# An antibody on a chlamydial ArsC-family regulator, one mutation at a time

The surface covered here is a mixed one. On one side are helices that offer acidic side chains next to greasy ones. On the other are a strand and several loops, rich in polar groups and exposed backbone, with a few basic residues at the edge. The target is an ArsC family transcriptional regulator from Chlamydiia, and the sequence shown may be only one domain of it. The binder is an antibody Fv, a heavy and a light variable domain. All structures and binding effects described here are computed, not measured.

Target: MKLYVYDKCSTCKKAISFLKRIECEVIIENIKKNPPTEDELFAMLTFFNGNKKKLINTSGLLYKELNLKEKIETMETKELISLLSKNGMLIKRPFLISQNRGLVGFKEEEWQQFFKPKLRP

Starting antibody: VH: QVQLVQSGAEVKKPGASVKVSCKASGYNLDDLLFHWVRQAPGQGLEYMGWINFDSGETNYAQKFQGRVTMTRDTSISTVYMEVRRLRSDDTAVYYCATENYFLDVWGQGTLVTVSS VL: DIVMTQSPSSLSASVGDRVTITCRASQNIHINLHWYQHEPGKAPKLLIYAISRLKGGVTSRFSGSGSGTDFTLTISTLQPEDFATYYCLQSAGKIPTFGGGTKVDIK

Residues are numbered sequentially along each chain as shown, not by an antibody scheme.

In the starting model, the heavy chain covered the strand and loops. Heavy Y101 lay against target E40, A43, I97, S98 and Q99, and heavy F102 against A43 and T46. Heavy D31 formed a salt bridge with target R101, while heavy D30 and D54 did the same with K118. The light chain sat over the helices: light Y49 met D39 and F42, light R53 paired with E38 and D39, and light H30, I31 and N32 lined the stretch from L45 to G50.

Each variant below was built on the best design so far, called the template.

## Light CDR-L2, beside F42

The first variant carried two light-chain mutations, A50→G and K94→Q. The pair was computed to be unfavorable, so the template stayed as it was. Light A50, in CDR-L2, had made only slight contact with target F42 and T46, and glycine kept just the touch on F42. Light K94, in CDR-L3, had no steady contact before or after. Losing a methyl group at position 50 may have cost a little packing, but that is a small change, and the two mutations were not separated.

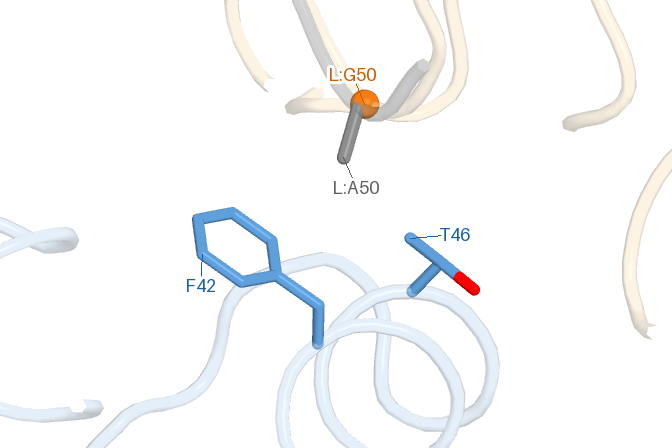
Light A50→G beside target F42 and T46, with the old side chain in gray, the new one in orange and the target's residues in blue. Only one of the repeated predictions is pictured each time, with dashes for its possible hydrogen bonds; the description keeps to bonds found in a majority of the models.

## Heavy CDR-H3, over Q99 and E40

The next variant joined heavy E99→N to the same light K94→Q. This combination was favored by the calculation and became the new template. Heavy E99, in CDR-H3, had rested against target N100. Asparagine instead used its side chain to hydrogen-bond to the backbone of target Q99. A short, neutral amide may suit this polar strip better than a charged carboxylate. Light Q94 again touched nothing steadily, so the contacts point to position 99, though they do not prove its role.

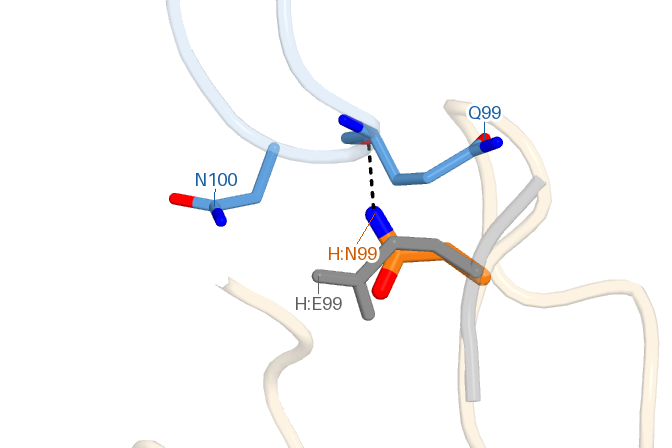
Heavy E99→N near target Q99 and N100.

Heavy Y101→S was then paired with light Y49→R. The calculation strongly disfavored the pair, and the template was kept. Heavy Y101 had been the hub of CDR-H3: its ring packed on target E40, A43, I97 and Q99, its side chain hydrogen-bonded to E40, and its backbone bonded to that of Q99. Light Y49, a framework residue, had packed on F42 and hydrogen-bonded to D39. The model could not place the variant reliably, so its new contacts cannot be read. Both changes removed an aromatic ring from the interface, which probably mattered, but the share of each is unknown.

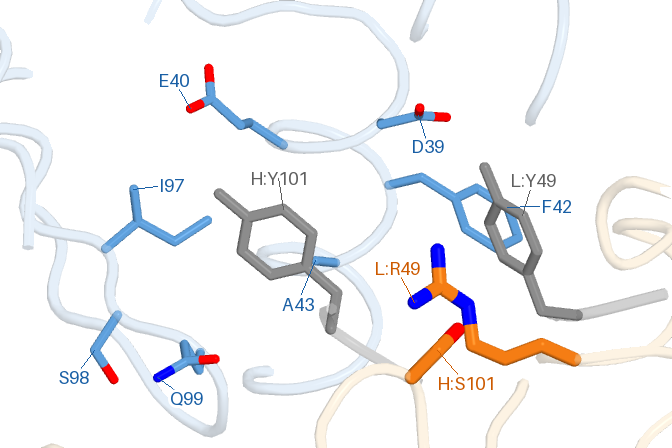
Heavy Y101→S and light Y49→R, with target D39, E40, F42, A43, I97, S98 and Q99.

A further variant put glutamate back with heavy N99→E and added heavy Y101→L. It was computed to be highly unfavorable, and the template did not change. Heavy E99 returned to resting on target N100 and lost the bond to the Q99 backbone. Heavy L101 made no steady contact at all, and heavy D31 lost a hydrogen bond to N100. Leucine is greasy but has neither a ring nor a hydroxyl, so it was probably a poor stand-in for tyrosine. The return of the glutamate may have added to the loss.

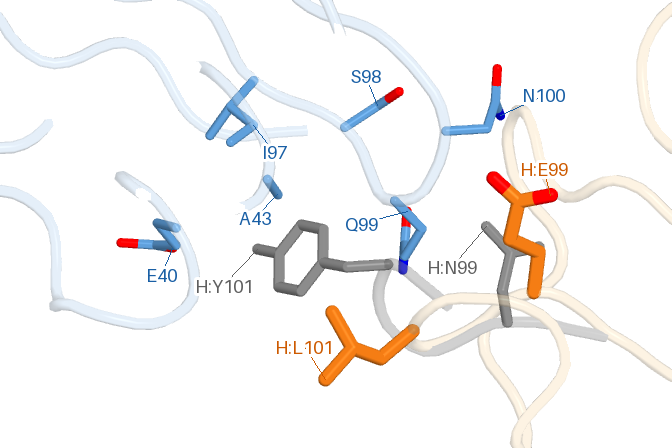
Heavy N99→E and Y101→L around target E40, A43, I97, S98, Q99 and N100.

## The edges: heavy CDR-H2 and light R53

Heavy S55→K and light R53→W came together in the following variant. The result was strongly disfavored by the calculation and was not carried forward. Heavy S55, in CDR-H2, had packed on target P117. Light R53, in CDR-L2, had formed salt bridges with E38 and D39 while lying against F42. No trustworthy placement emerged for the variant. Tryptophan could in principle cover F42, but it has no positive charge to offer the two acids, a likely part of the problem.

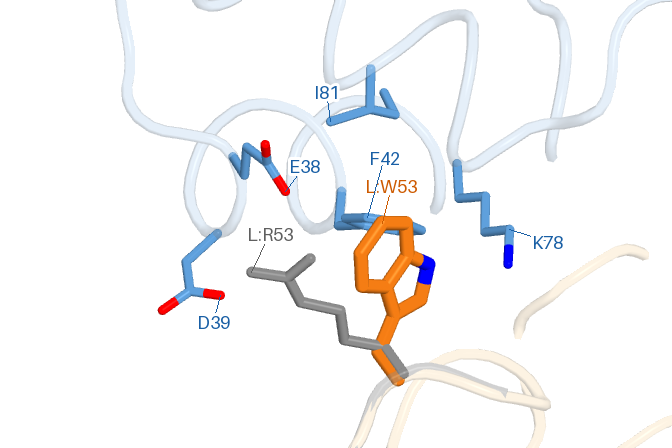
Light R53→W laid onto the earlier design's pose, near target E38, D39, F42, K78 and I81.

Heavy N99→Q was tested alongside light A50→S. This variant was computed to be far less favorable than the template, which remained in place. Heavy N99 had been bonding to the backbone of target Q99, and light A50 had only brushed F42 and T46. Glutamine has the same amide as asparagine on a longer chain, so that extra length may not fit here. With the pose unresolved and serine introduced at the same time, this is only a suggestion.

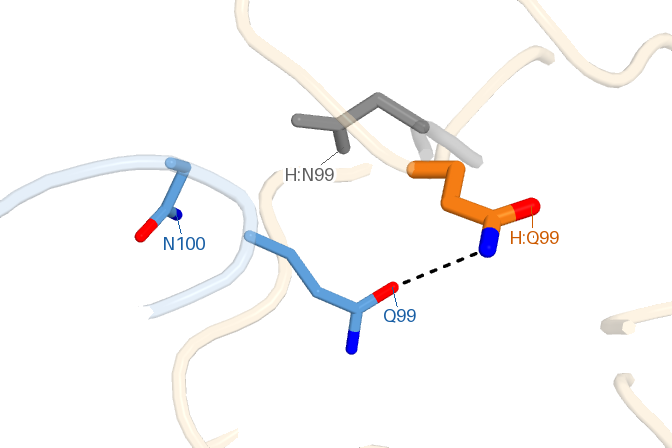
Heavy N99→Q near target Q99 and N100.

## Heavy CDR-H1 and CDR-H3, over the strand and loops

Another variant combined heavy D31→N with light Y49→H. It was disfavored by a wide margin in the calculation, and the template stood. Heavy D31, in CDR-H1, had been busy: it packed on target M1 and S98, hydrogen-bonded to S98 and N100, and formed a salt bridge with R101. Asparagine is close in size but neutral, so the loss of that charge pairing is a plausible cause. Light Y49 was replaced too, however, and the model gave no dependable view of either new residue.

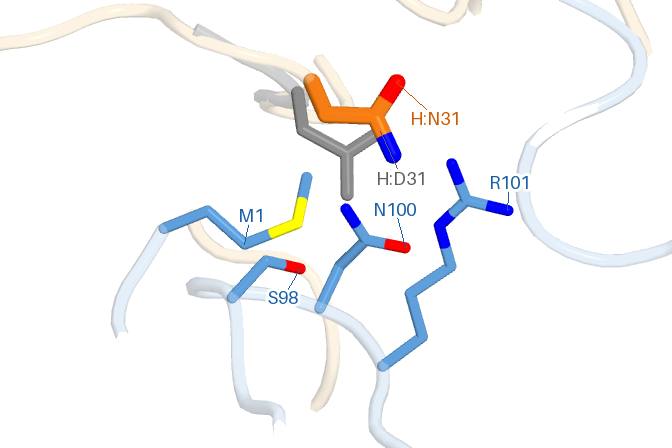
Heavy D31→N laid onto the earlier design's pose, with target M1, S98, N100 and R101.

Two neighbors in CDR-H3 were changed to acids in the next variant, heavy N100→D and heavy Y101→D. The calculation found this highly unfavorable, and neither mutation was kept. The antibody also moved to a different pose. Heavy N100 had made only light contact with target Q99; as aspartate it packed on M89 and formed a salt bridge with R93. Heavy D101 paired with K8 and K32 and hydrogen-bonded to Y6. The new negative charges were probably drawn to basic residues elsewhere on the target. Those salt bridges evidently did not make up, in the prediction, for the interface that was left behind.

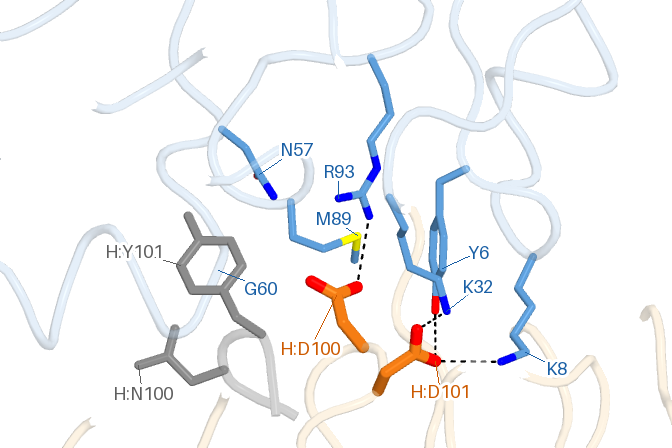
Heavy N100→D and Y101→D in the new pose, with target Y6, K8, K32, N57, G60, M89 and R93 and the old binder laid on for comparison.

Heavy F53→L and heavy Y101→F made up a gentler pair. It was computed to be neutral, about level with the template, which was therefore retained. Heavy F53, in CDR-H2, had no steady contact either way. Heavy F101 kept the packing on target E40, A43, I97 and Q99 and the backbone pairing with Q99, losing only the hydrogen bond to E40. This suggests that the ring matters more than the hydroxyl, unless the change at position 53 hid a small cost.

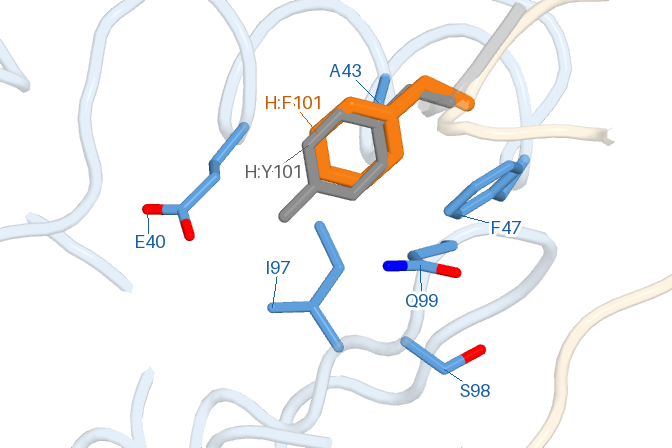
Heavy Y101→F against target E40, A43, F47, I97, S98 and Q99.

Heavy D30→T and heavy D104→S followed. The pair was computed to be unfavorable, and the template was unchanged. Heavy D30, in CDR-H1, had formed a salt bridge with target K118, whereas threonine, which has no charge, only grazed Q99. Heavy position 104 had no steady contact before or after. Other contacts slipped as well: heavy N99 lost its bond to the Q99 backbone, heavy Y101 its packing on E40, and heavy F102 its packing on A43. The missing charge pairing is the simplest explanation, though not an isolated one.

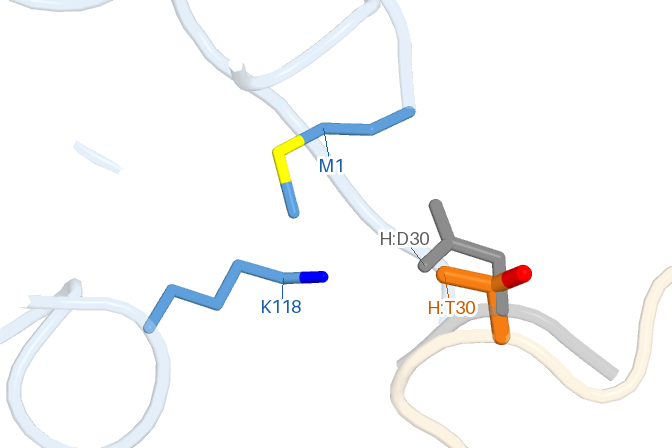
Heavy D30→T, with target M1 and K118.

Heavy D31→Y and heavy D54→E were then tried together. The calculation disfavored them heavily, and they were dropped. Heavy D31 had the same contacts with M1, S98, N100 and R101 as before, and heavy D54, in CDR-H2, had formed a salt bridge with target K118. Glutamate preserves the charge at position 54, while tyrosine removes it at position 31 and adds bulk. The change at 31 is thus the likelier culprit, but the variant's pose was too uncertain to confirm it.

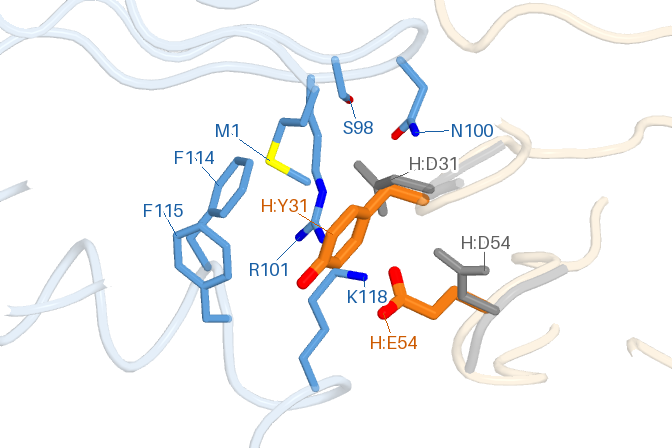
Heavy D31→Y and D54→E laid onto the earlier design's pose, near target M1, S98, N100, R101, F114, F115 and K118.

## Light CDR-L3 and CDR-L2, over N49 and the helices

Attention returned to the light chain with S91→E and A92→Y, both in CDR-L3. The pair was favored by the calculation and became the new template. Neither original residue had touched the target steadily. Light Y92 now packed on target N49, while light E91 still reached nothing. A larger aromatic side chain probably covered surface that alanine could not. The gain came even though heavy N99 lost its hydrogen bond to the Q99 backbone, and the contribution of light E91 remains open.

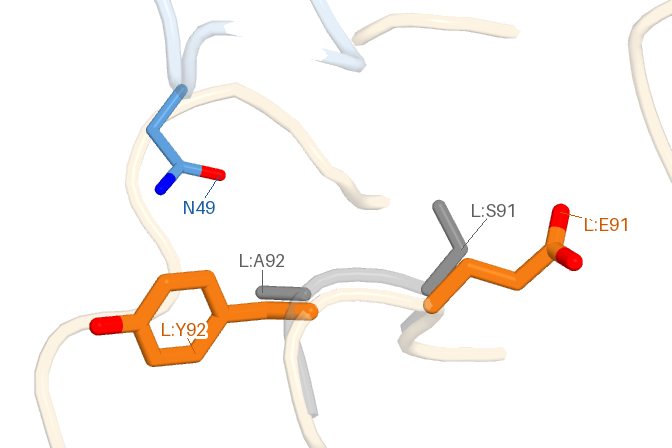
Light S91→E and A92→Y, with target N49.

Light Y49→H and light R53→F altered two neighbors over the helices. This variant was computed to be highly unfavorable, leaving the template as it was. Light H49 only skimmed target F42 and lost the hydrogen bond to D39. Light F53 still packed on F42 but gave up both salt bridges, to E38 and D39. Contact with F42 alone probably could not replace the lost polar and charged pairings with the acids.

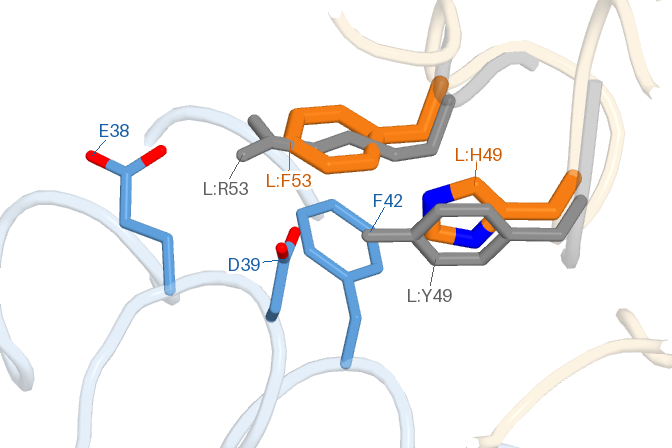
Light Y49→H and R53→F, with target E38, D39 and F42.

Light A50→G reappeared, this time with light I51→V. The calculation favored the combination, and it was carried forward as the template. Light G50 still lightly touched target F42 and T46, and position 51 had no steady contact in either form. Elsewhere, heavy F102 gained packing on F47 and light R53 on D39, while heavy Y101 lost its contacts with E40 and light N32 a hydrogen bond to the T46 backbone. With gains and losses this mixed, the contacts do not explain the result.

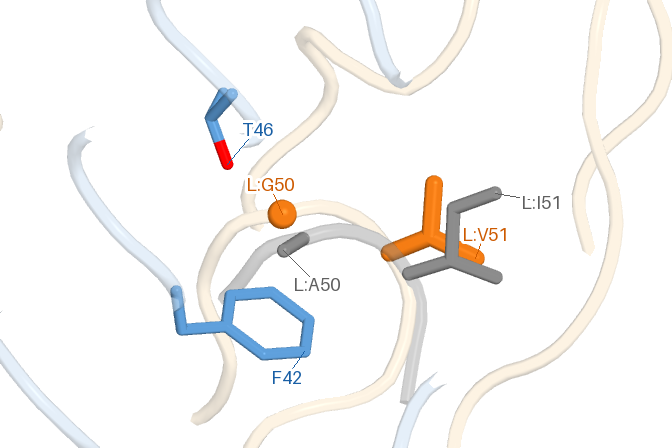
Light A50→G and I51→V near target F42 and T46.

## Light R53 and its distant heavy-chain partners

Heavy N99→P was combined with light R53→Q. Together they were computed to be unfavorable, so the template held. Heavy P99 actually packed more firmly on target Q99 and N100, and heavy Y101 regained its contacts with E40. Light Q53, by contrast, kept only F42 and lost the salt bridges to E38 and D39. Replacing a positive side chain with a neutral one opposite two acids is a reasonable explanation.

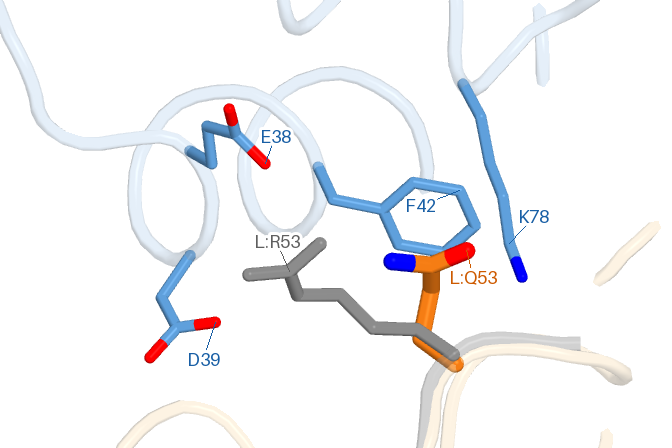
Light R53→Q, from the variant with heavy N99→P, near target E38, D39, F42 and K78.

The same light R53→Q was also paired with heavy S55→T. Again the calculation disfavored the variant, and the template was kept. Heavy T55 packed on target P117, which serine had only brushed, and heavy N99 recovered its bond to the Q99 backbone. Light Q53 once more lost both salt bridges, and heavy F102 lost its packing on F47. The repeated loss of charge pairing fits both results, although neither variant tested R53→Q alone.

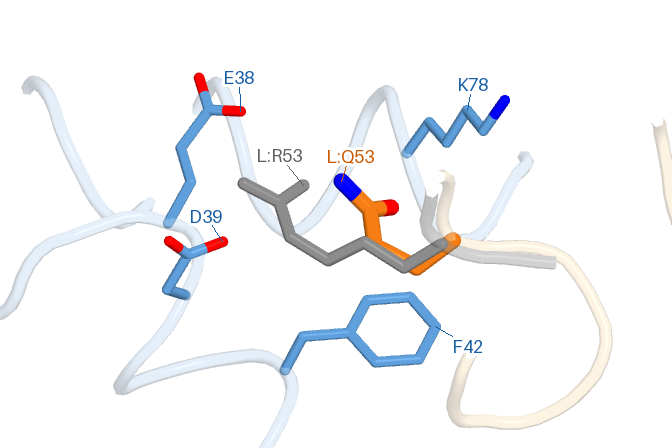
Light R53→Q, from the variant with heavy S55→T, near target E38, D39, F42 and K78.

Heavy S55→Y and heavy Y101→D formed another pair. It was computed to be strongly unfavorable and was not adopted. Heavy Y101 had been packing on target A43, F47, I97, S98 and Q99, with its backbone paired to that of Q99. A small, charged aspartate is poorly suited to the greasy part of that surface, which may explain much of the drop. The pose was unreliable, and tyrosine at position 55 may also have contributed.

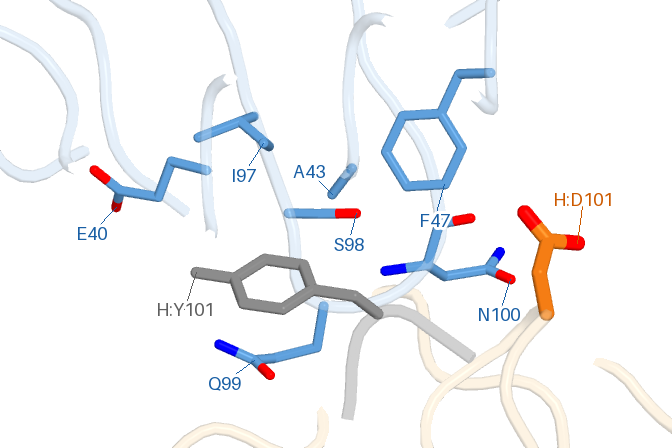
Heavy Y101→D laid onto the earlier design's pose, with target E40, A43, F47, I97, S98, Q99 and N100.

The best design overall was therefore the variant that added light A50→G and I51→V. It also carries heavy E99→N and light K94→Q, S91→E and A92→Y, and it is predicted to bind far better than the starting antibody.

Best design: VH: QVQLVQSGAEVKKPGASVKVSCKASGYNLDDLLFHWVRQAPGQGLEYMGWINFDSGETNYAQKFQGRVTMTRDTSISTVYMEVRRLRSDDTAVYYCATNNYFLDVWGQGTLVTVSS VL: DIVMTQSPSSLSASVGDRVTITCRASQNIHINLHWYQHEPGKAPKLLIYGVSRLKGGVTSRFSGSGSGTDFTLTISTLQPEDFATYYCLQEYGQIPTFGGGTKVDIK

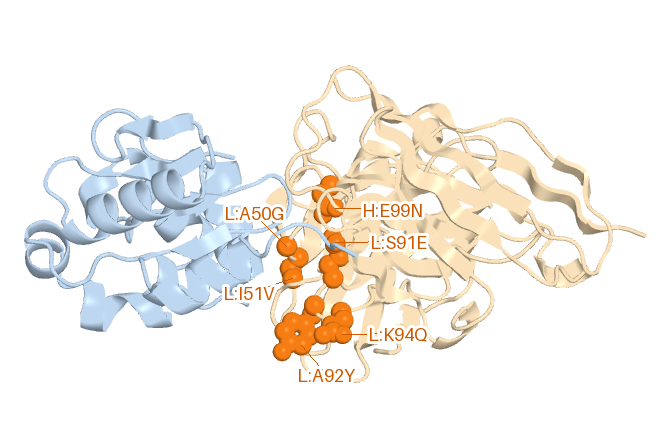
The whole final complex, with the target in pale blue, the binder in pale orange and the side chains that differ from the start as orange spheres.

## What this target wants from a binder

The predictions favor an aromatic residue at heavy 101, over A43, I97 and Q99. Phenylalanine held level with tyrosine, while serine, leucine and aspartate all came with large predicted losses. Beside it, heavy F102 packs on A43, T46 and F47 in the final model, though it was never varied.

At heavy 31, the predictions favor keeping aspartate, which faces target R101 and S98. Both replacements fared badly, each with a partner mutation. A negative charge at heavy 30 also looked useful near K118, but that salt bridge is not among the main contacts of the final model. Heavy 99 seems to prefer asparagine to glutamate, glutamine or proline, again judged only from paired changes.

On the light chain, the predictions favor a positive side chain at 53, facing E38 and D39: tryptophan, phenylalanine and glutamine all appeared in disfavored variants. They also favor tyrosine at 49, against D39 and F42, over arginine or histidine. Tyrosine at light 92 is a promising way to reach N49, though it was tested only with light S91→E. Light 50 remains unsettled, since glycine appeared in both a favored and a disfavored pair.

What the predictions advise against is removing the ring at heavy 101, placing acids there, or neutralizing the charges at heavy 31 and light 53. New contacts alone are no guarantee: several disfavored variants gained some while losing these anchors.